# Mutations at the interface between a nanobody and a cysteine-rich DPF motif protein

The surface that this nanobody covers on cysteine-rich DPF motif domain-containing protein 1 is largely nonpolar, formed by several strands and their neighbouring loops. Nothing here is measured in a laboratory: the structures are predicted, and the effect of each mutation is judged from those predictions.

Target sequence: MDTSEGTVIGVFTCEQCDLSSPYTFYGQKPPNTRAIVLLEECYGMRDPFNPEREKFLVLGSKCCLCKKTVCVGTECSIFYTKRFCLPCVREHLEQFPEQIQMELAKKKTAKKM

Starting nanobody: QVQLQESGGGLVQAGGSLRLSCAKSGRGFTIVGMGWFRQAPGKEREFVAAIFWSGGITNYADSVKGRFTILRDKGMNTAYLQMNSLEPEDTAVYYCAALLFNYREFTPSLFWGQGTQVTVSS

Folding the sequences together gives this model.
């Protein structure tokens, strides 16, 4: 097993936008990082465009309400203490700060170009 | 068969702007991310910018931060590099790089374009 070099361990698929990416770690401590502890368990991969081993990308995590896997893209989820997919944010909108409510009211769930 | 179609280079005066594009064609691979590297005469190839398809996360070399913007169009499988406030030191061949994933082989691979010359005159 060649797990020390960021071997792919699975495929992350965002259940909001259907984009997929390989991932090389799942958890709160990305491998080969100096002292980074993520706020939640996340799917991630090593940044292949930056050769430094300390760099990583957070792809996404599970919505804390519906448990769907969602990416970090702003059209798919927000992070407010935990990750919430946009449908869950809209369903529970009154429980979020007014600034988040206003930002979602301005946006349609639109694909960005 | 995967191909990367690059365009947008050329000659421009200092202070000017150019927009590079790189479009992935072919079936069987999923885009994980796209970016640009550049190589000036007598120098090593260096990272310029990248954008990841999931989440739209961007990363820039310090030398271009604030002047260059990388964007993606998911529907067209295309990335764009908007280069503003160009300086003579930005003169280089710019290579599109695409990180692509093949589900059948379960391996990501980096594919390179042919390169596009950008020349910034003083």
């Amino acid at each position: 097993m060649d797990t020390s070099e960021g071997t792919v361990i699975g495929v992350f698929t965002c259940e909001q936008c259907d984009l997929s990416s390989p991932y090389t770690f799942y958890g709160q401590k990305p491998p080969n990082t100096r002292a980074i502890v993520l706020l939640e368990e996340c799917y991630g991969m090593r940044d292949p465009f930056n050769p430094e081993r300390e760099k990583f990308l957070v792809l996404g995590s599970k919505c804390c309400l519906c448990k769907k896997t969602v990416c970090v893209g702003t059209e798919c989820s927000i992070f407010y203490t935990k990750r919430f997919c946009l449908p869950c944010v809209r369903e529970h909108l009154e429980q979020f700060p007014e600034q988040i409510q206003m930002e979602l009211a301005k946006k349609k769930t639109a694909k960005k170009m | 068969q995967v191909q990367l179609q690059e365009s947008g280079g050329g000659l421009v005066q200092a202070g000017g702007s150019l927009r590079l594009s790189c479009a992935k064609s072919g079936r069987g691979f999923t885009i994980v991310g796209m970016g640009w590297f550049r190589q000036a005469p007598g120098k090593e190839r260096e990272f310029v910018a990248a954008i990841f398809w999931s989440g739209g996360i961007t990363n820039y070399a310090d030398s271009v931060k604030g002047r260059f913007t990388i964007l993606r169009d998911k529907g067209m499988n295309t990335a764009y590099l908007q280069m503003n406030s160009l300086e003579p030191e930005d003169t280089a061949v710019y290579y599109c790089a695409a990180l692509l994933f093949n589900y059948r082989e379960f391996t990501p691979s980096l594919f390179w374009g042919q390169g596009t010359q950008v020349t910034v005159s003083s």

Residues are numbered sequentially along each chain, not by an antibody scheme. At the start, target F49 lies among binder F37, F47, A50, F52, A97, L99 and L110, while CDR3 also covers target V8 to V11. Each mutant is made from, and compared with, the current lead, the best design up to that point.

## 1. F52L

Bearing the F52L substitution in CDR2, the binder is predicted to bind far less strongly. Its F52 rests against target D47, P48, F49 and L57, a span that leucine is probably too small to cover. The mutant cannot be placed reliably on the target.

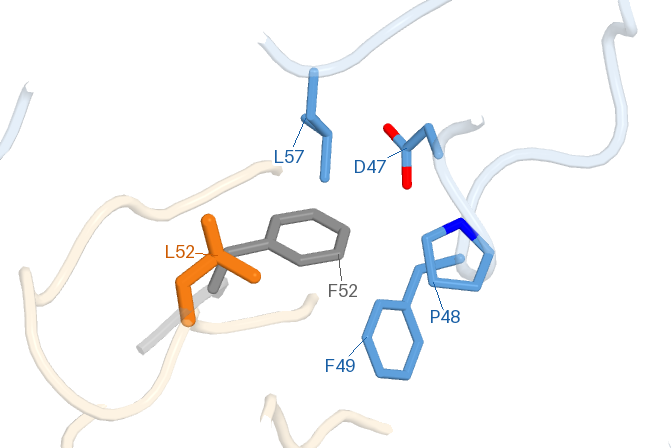
F52L beside target D47, P48, F49 and L57, with the old side chain gray, the new one orange and target residues blue. These views use one predicted model apiece and draw its polar contacts as dashes; a bond that most other predictions lack is treated as absent in the text.

## 2. G35T

Taken alone, the CDR1 mutant G35T is expected to bind far less tightly than the current lead. Binder G35 only grazes target F49, and threonine yields no dependable model of the complex. A branched side chain may occupy space that the target ring needs.

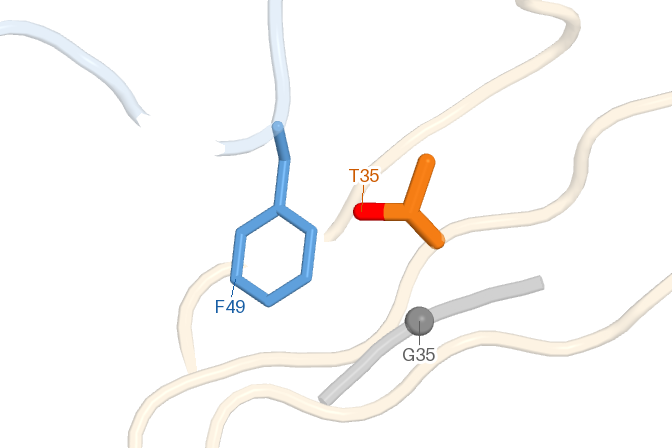
G35T beside target F49.

## 3. P108L

It seems that P108L, placed in CDR3 of the current lead, is favorable to predicted binding, and it is carried forward. Proline contacts target V8; leucine keeps that contact, adds target E5, and forms backbone-to-backbone hydrogen bonds with E5 and G6. Replacing proline frees a backbone amide and relaxes the loop, which may permit this pairing.

The pose also shifts. Binder S54 gains a hydrogen bond to the backbone of target S20, while binder F52 leaves target D47 and P48.

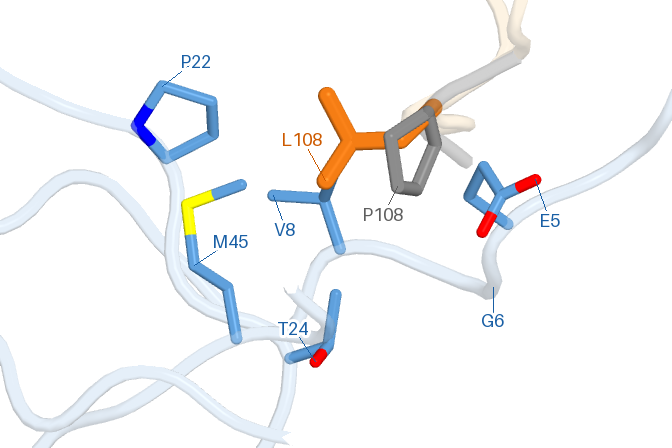
P108L with target E5, G6 and V8, the old binder overlaid on the new pose.

## 4. V32I and S54G

With V32I in CDR1 and S54G in CDR2, the modelled binder grips the target worse. Isoleucine retains target P22 and adds M45, but glycine loses the hydrogen bond and packing at target S20. That loss is a plausible cause, although the two effects cannot be separated.

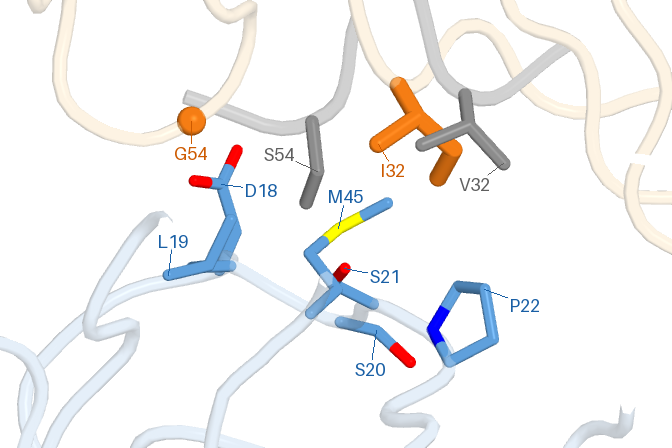
V32I and S54G near target L19, S20, P22 and M45.

## 5. F111L

Introduced into CDR3, F111L is a neutral change for predicted binding and is not retained. Phenylalanine lies against target D2, whereas leucine merely brushes M1 and D2. Contact with the very tip of the target chain appears to matter little.

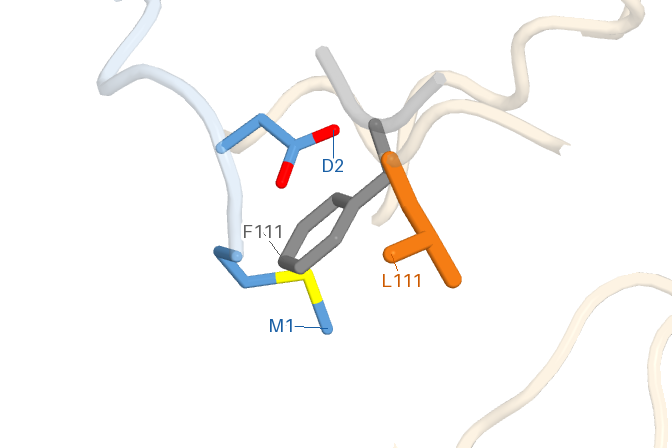
F111L beside target M1 and D2.

## 6. G35D

The binder bearing G35D greatly underperforms the current lead in the prediction. As with threonine, glycine's light contact with target F49 gives way to an uncertain placement. Burying a charge would be costly, but the two results together suggest a lack of room.

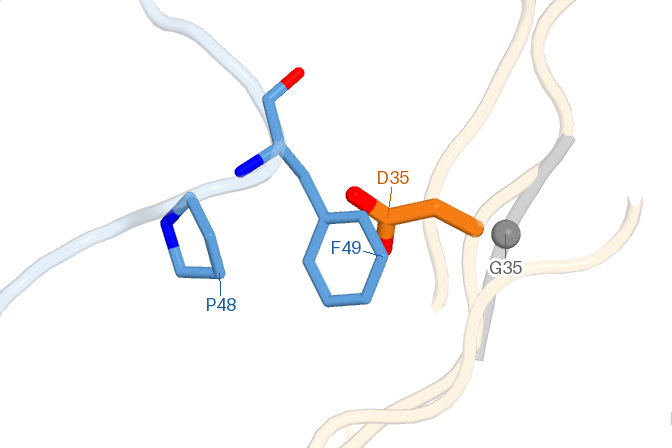
G35D with target P48 and F49, the mutant overlaid on the earlier pose.

## 7. F106L

Bearing F106L in CDR3, the binder is computed to bind less strongly. The backbone hydrogen bond to target V8 survives, but packing against that valine disappears. Leucine probably lacks the reach and broad face of the ring.

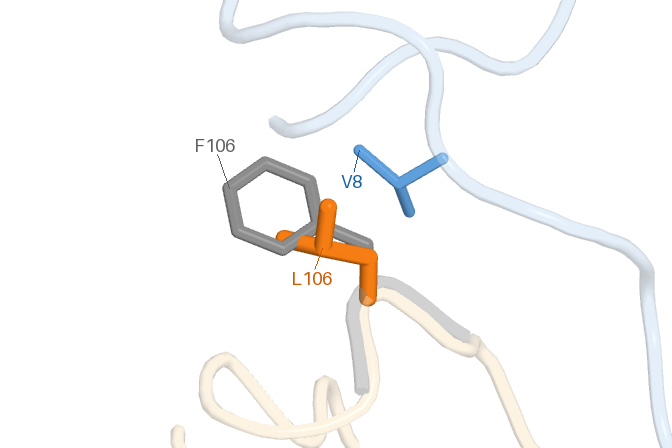
F106L beside target V8.

## 8. L110M

Taken alone, the CDR3 mutant L110M may well bind as tightly as the current lead, according to the model, and is not adopted. Both residues contact target E5, P48 and F49 and hydrogen-bond through the backbone to T3. Flexible, nonpolar methionine seems to fill the same role as leucine.

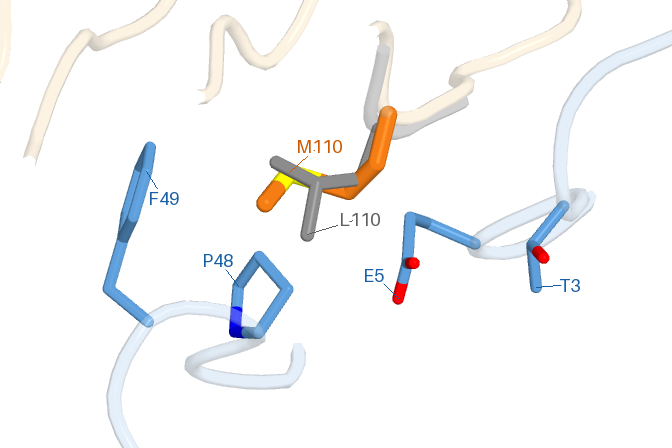
L110M among target T3, E5, P48 and F49.

## 9. S54K

It seems that S54K, placed in the current lead, is unfavorable to predicted binding. Lysine gives up serine's packing and hydrogen bond at target S20 and only skims L19. Its long, charged side chain apparently offers nothing in exchange on this mostly nonpolar patch.

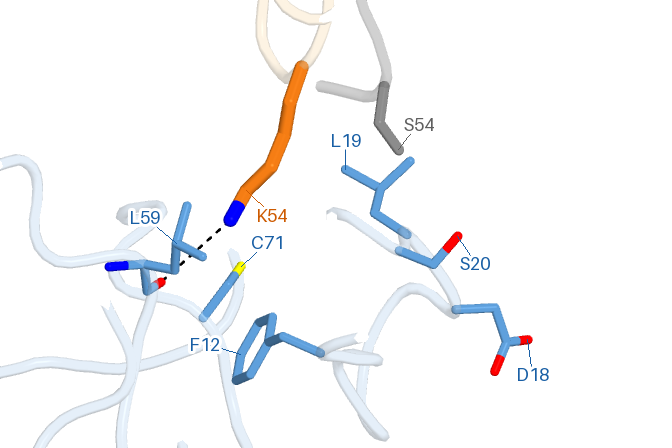
S54K near target F12, L19, S20 and L59.

## 10. F106Y

With F106Y, the modelled binder grips the target about the same, so phenylalanine stays. Tyrosine preserves both the backbone hydrogen bond and the packing at target V8. Set beside F106L, this suggests that the aromatic ring matters and an added hydroxyl is tolerated.

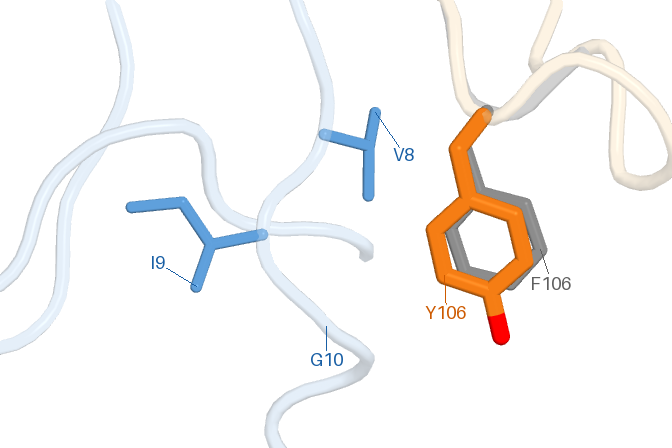
F106Y alongside target V8, I9 and G10.

## 11. L108F

Introduced into this binder, L108F is a setback for predicted binding. Phenylalanine keeps target V8 and reaches P22 and M45, but forfeits leucine's backbone bonds to E5 and G6. As the pose shifts, binder S54 and F106 also lose their hydrogen bonds. The bulkier ring may find its new contacts at the expense of the surrounding fit.

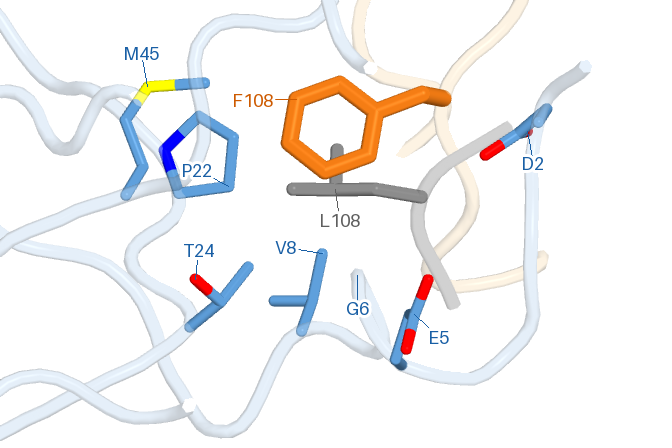
L108F with target E5, G6, V8, P22 and M45.

## 12. S54V

The binder bearing S54V outperforms the current lead in the prediction and replaces it. Valine trades serine's hydrogen bond for a seat among target F12, L19, S20, S21 and L59. A compact, nonpolar side chain seems to suit this patch.

The pose moves again: binder F52 regains target D47 and P48, and binder I57 meets target V72. The backbone bonds from binder F106 to target V8 and from binder L108 to target E5 are lost, so neither appears indispensable.

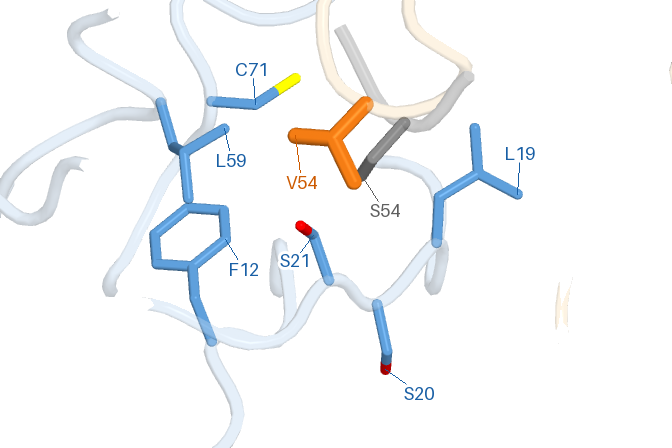
S54V among target F12, L19, S20, S21 and L59, the old binder overlaid on the new pose.

## 13. V54N

Bearing V54N, the binder is predicted to bind far less strongly. Asparagine restores the hydrogen bond to the backbone of target S20, but of valine's packing partners it keeps only L19. The CDR3 backbone bonds return, while binder N59 loses its hydrogen bond to target D47. The recovered polar contacts seem a poor substitute for nonpolar burial.

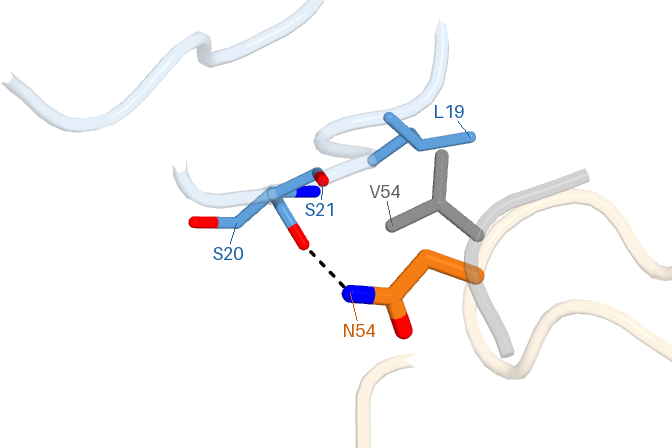
V54N with target L19, S20 and S21, the old binder overlaid on the new pose.

## 14. L99S and Y103E

Taken together, the CDR3 mutations L99S and Y103E are expected to give tighter binding than the current lead, and both are carried forward. Serine contacts target P48 and F49 as leucine does, and neither residue at binder position 103 touches the target consistently. The contacts do not explain the gain, and neither mutation can be credited alone.

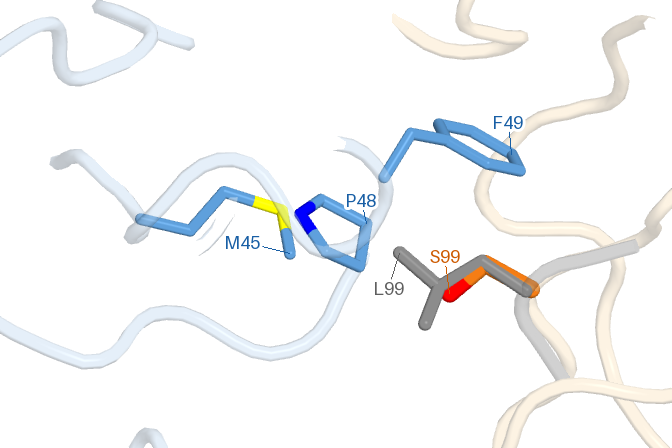
L99S beside target M45, P48 and F49.

## 15. F52P

It seems that F52P, placed in the current lead, is unfavorable to predicted binding. Contacts with target P48, F49 and L57 dwindle to a faint touch on L57, and binder N59 loses its bond to target D47. As with F52L, removal of the ring is the likely cause, though proline may also distort CDR2.

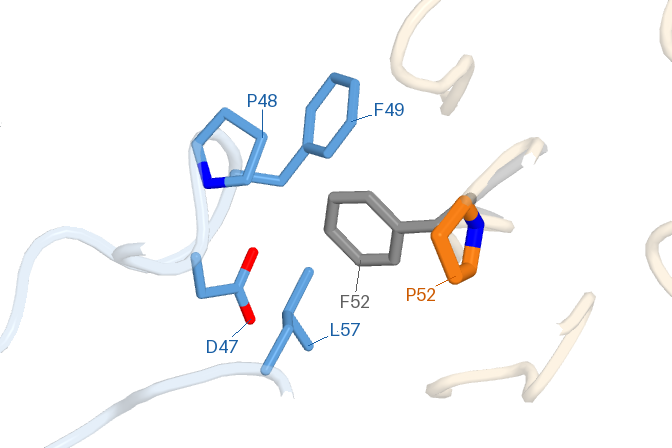
F52P near target D47, P48, F49 and L57.

## 16. M34I

With M34I in CDR1, the modelled binder grips the target about the same, and the current lead stands. Either side chain makes only marginal contact with target F49, so this nonpolar exchange probably has little to alter.

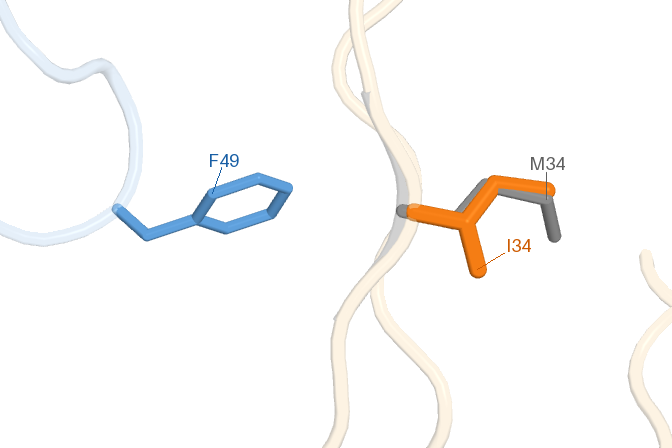
M34I beside target F49.

## 17. L110I

Introduced into this binder, L110I is neutral for computed binding and is not kept. Both isomers rest against target F49. Together with L110M, this suggests that nonpolar character matters more here than exact shape.

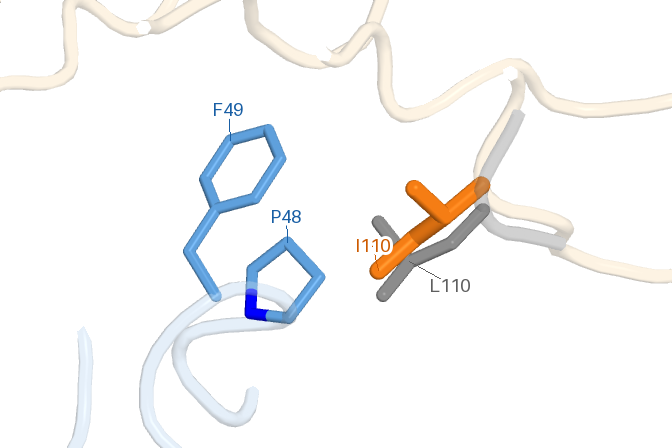
L110I beside target P48 and F49.

## 18. A50Y and G55N

The binder bearing the CDR2 mutations A50Y and G55N falls far below the current lead in the prediction. Beforehand, binder A50 contacts target F49, and binder G55 lightly meets target C71, V72 and G73; the mutant has no trustworthy placement. Tyrosine may crowd F49, or the loop may need glycine's flexibility, but the pair leaves this unresolved.

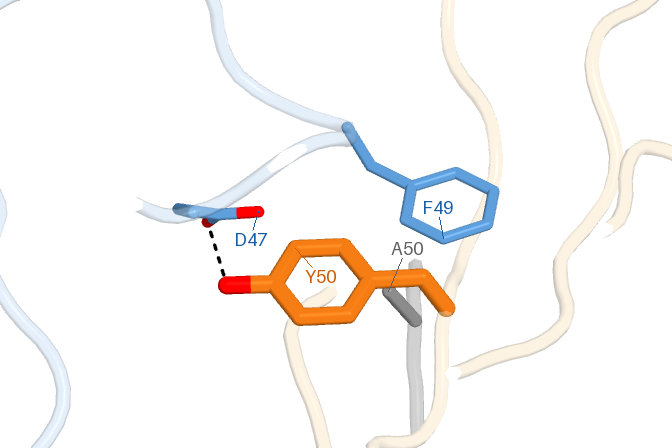
A50Y beside target D47 and F49.

## The resulting design

The best design carries S54V, L99S, Y103E and P108L. It is predicted to bind far better than the starting nanobody, and its interface is modelled with confidence.

Final sequence: QVQLQESGGGLVQAGGSLRLSCAKSGRGFTIVGMGWFRQAPGKEREFVAAIFWVGGITNYADSVKGRFTILRDKGMNTAYLQMNSLEPEDTAVYYCAASLFNEREFTLSLFWGQGTQVTVSS

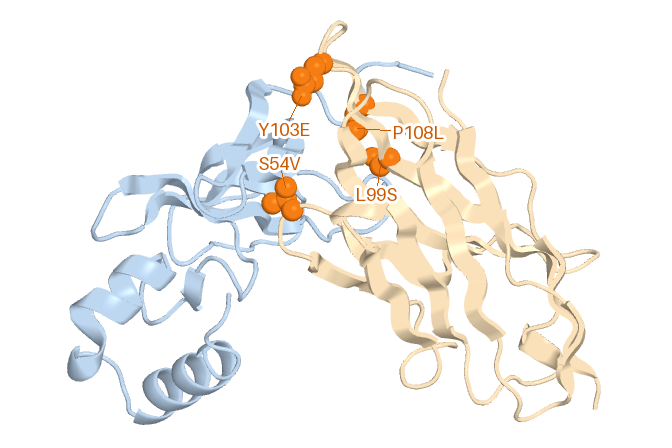
The final complex, with the target pale blue, the binder pale orange and side chains that differ from the start as orange spheres.

## What the target asks of a binder

The predictions favor a mostly nonpolar enclosure for target F49, built from binder F37, F47, A50, F52, A97, S99 and L110. Binder position 52 does best with its aromatic ring and position 35 with glycine, whereas position 110 accepts leucine, isoleucine or methionine.

Along the target's strands, they favor a compact hydrophobic residue at binder position 54, facing target F12, L19 and L59, and an aromatic one at position 106, against target V8 to V11. Leucine is preferred at binder position 108, although it is not a steady contact in the final pose. Binder S99 and E103 are supported only as a pair.

The changes to avoid in the binder, on these predictions, are added bulk at 35, loss of the ring at 52 or 106, lysine or asparagine at 54, phenylalanine at 108, and A50Y combined with G55N.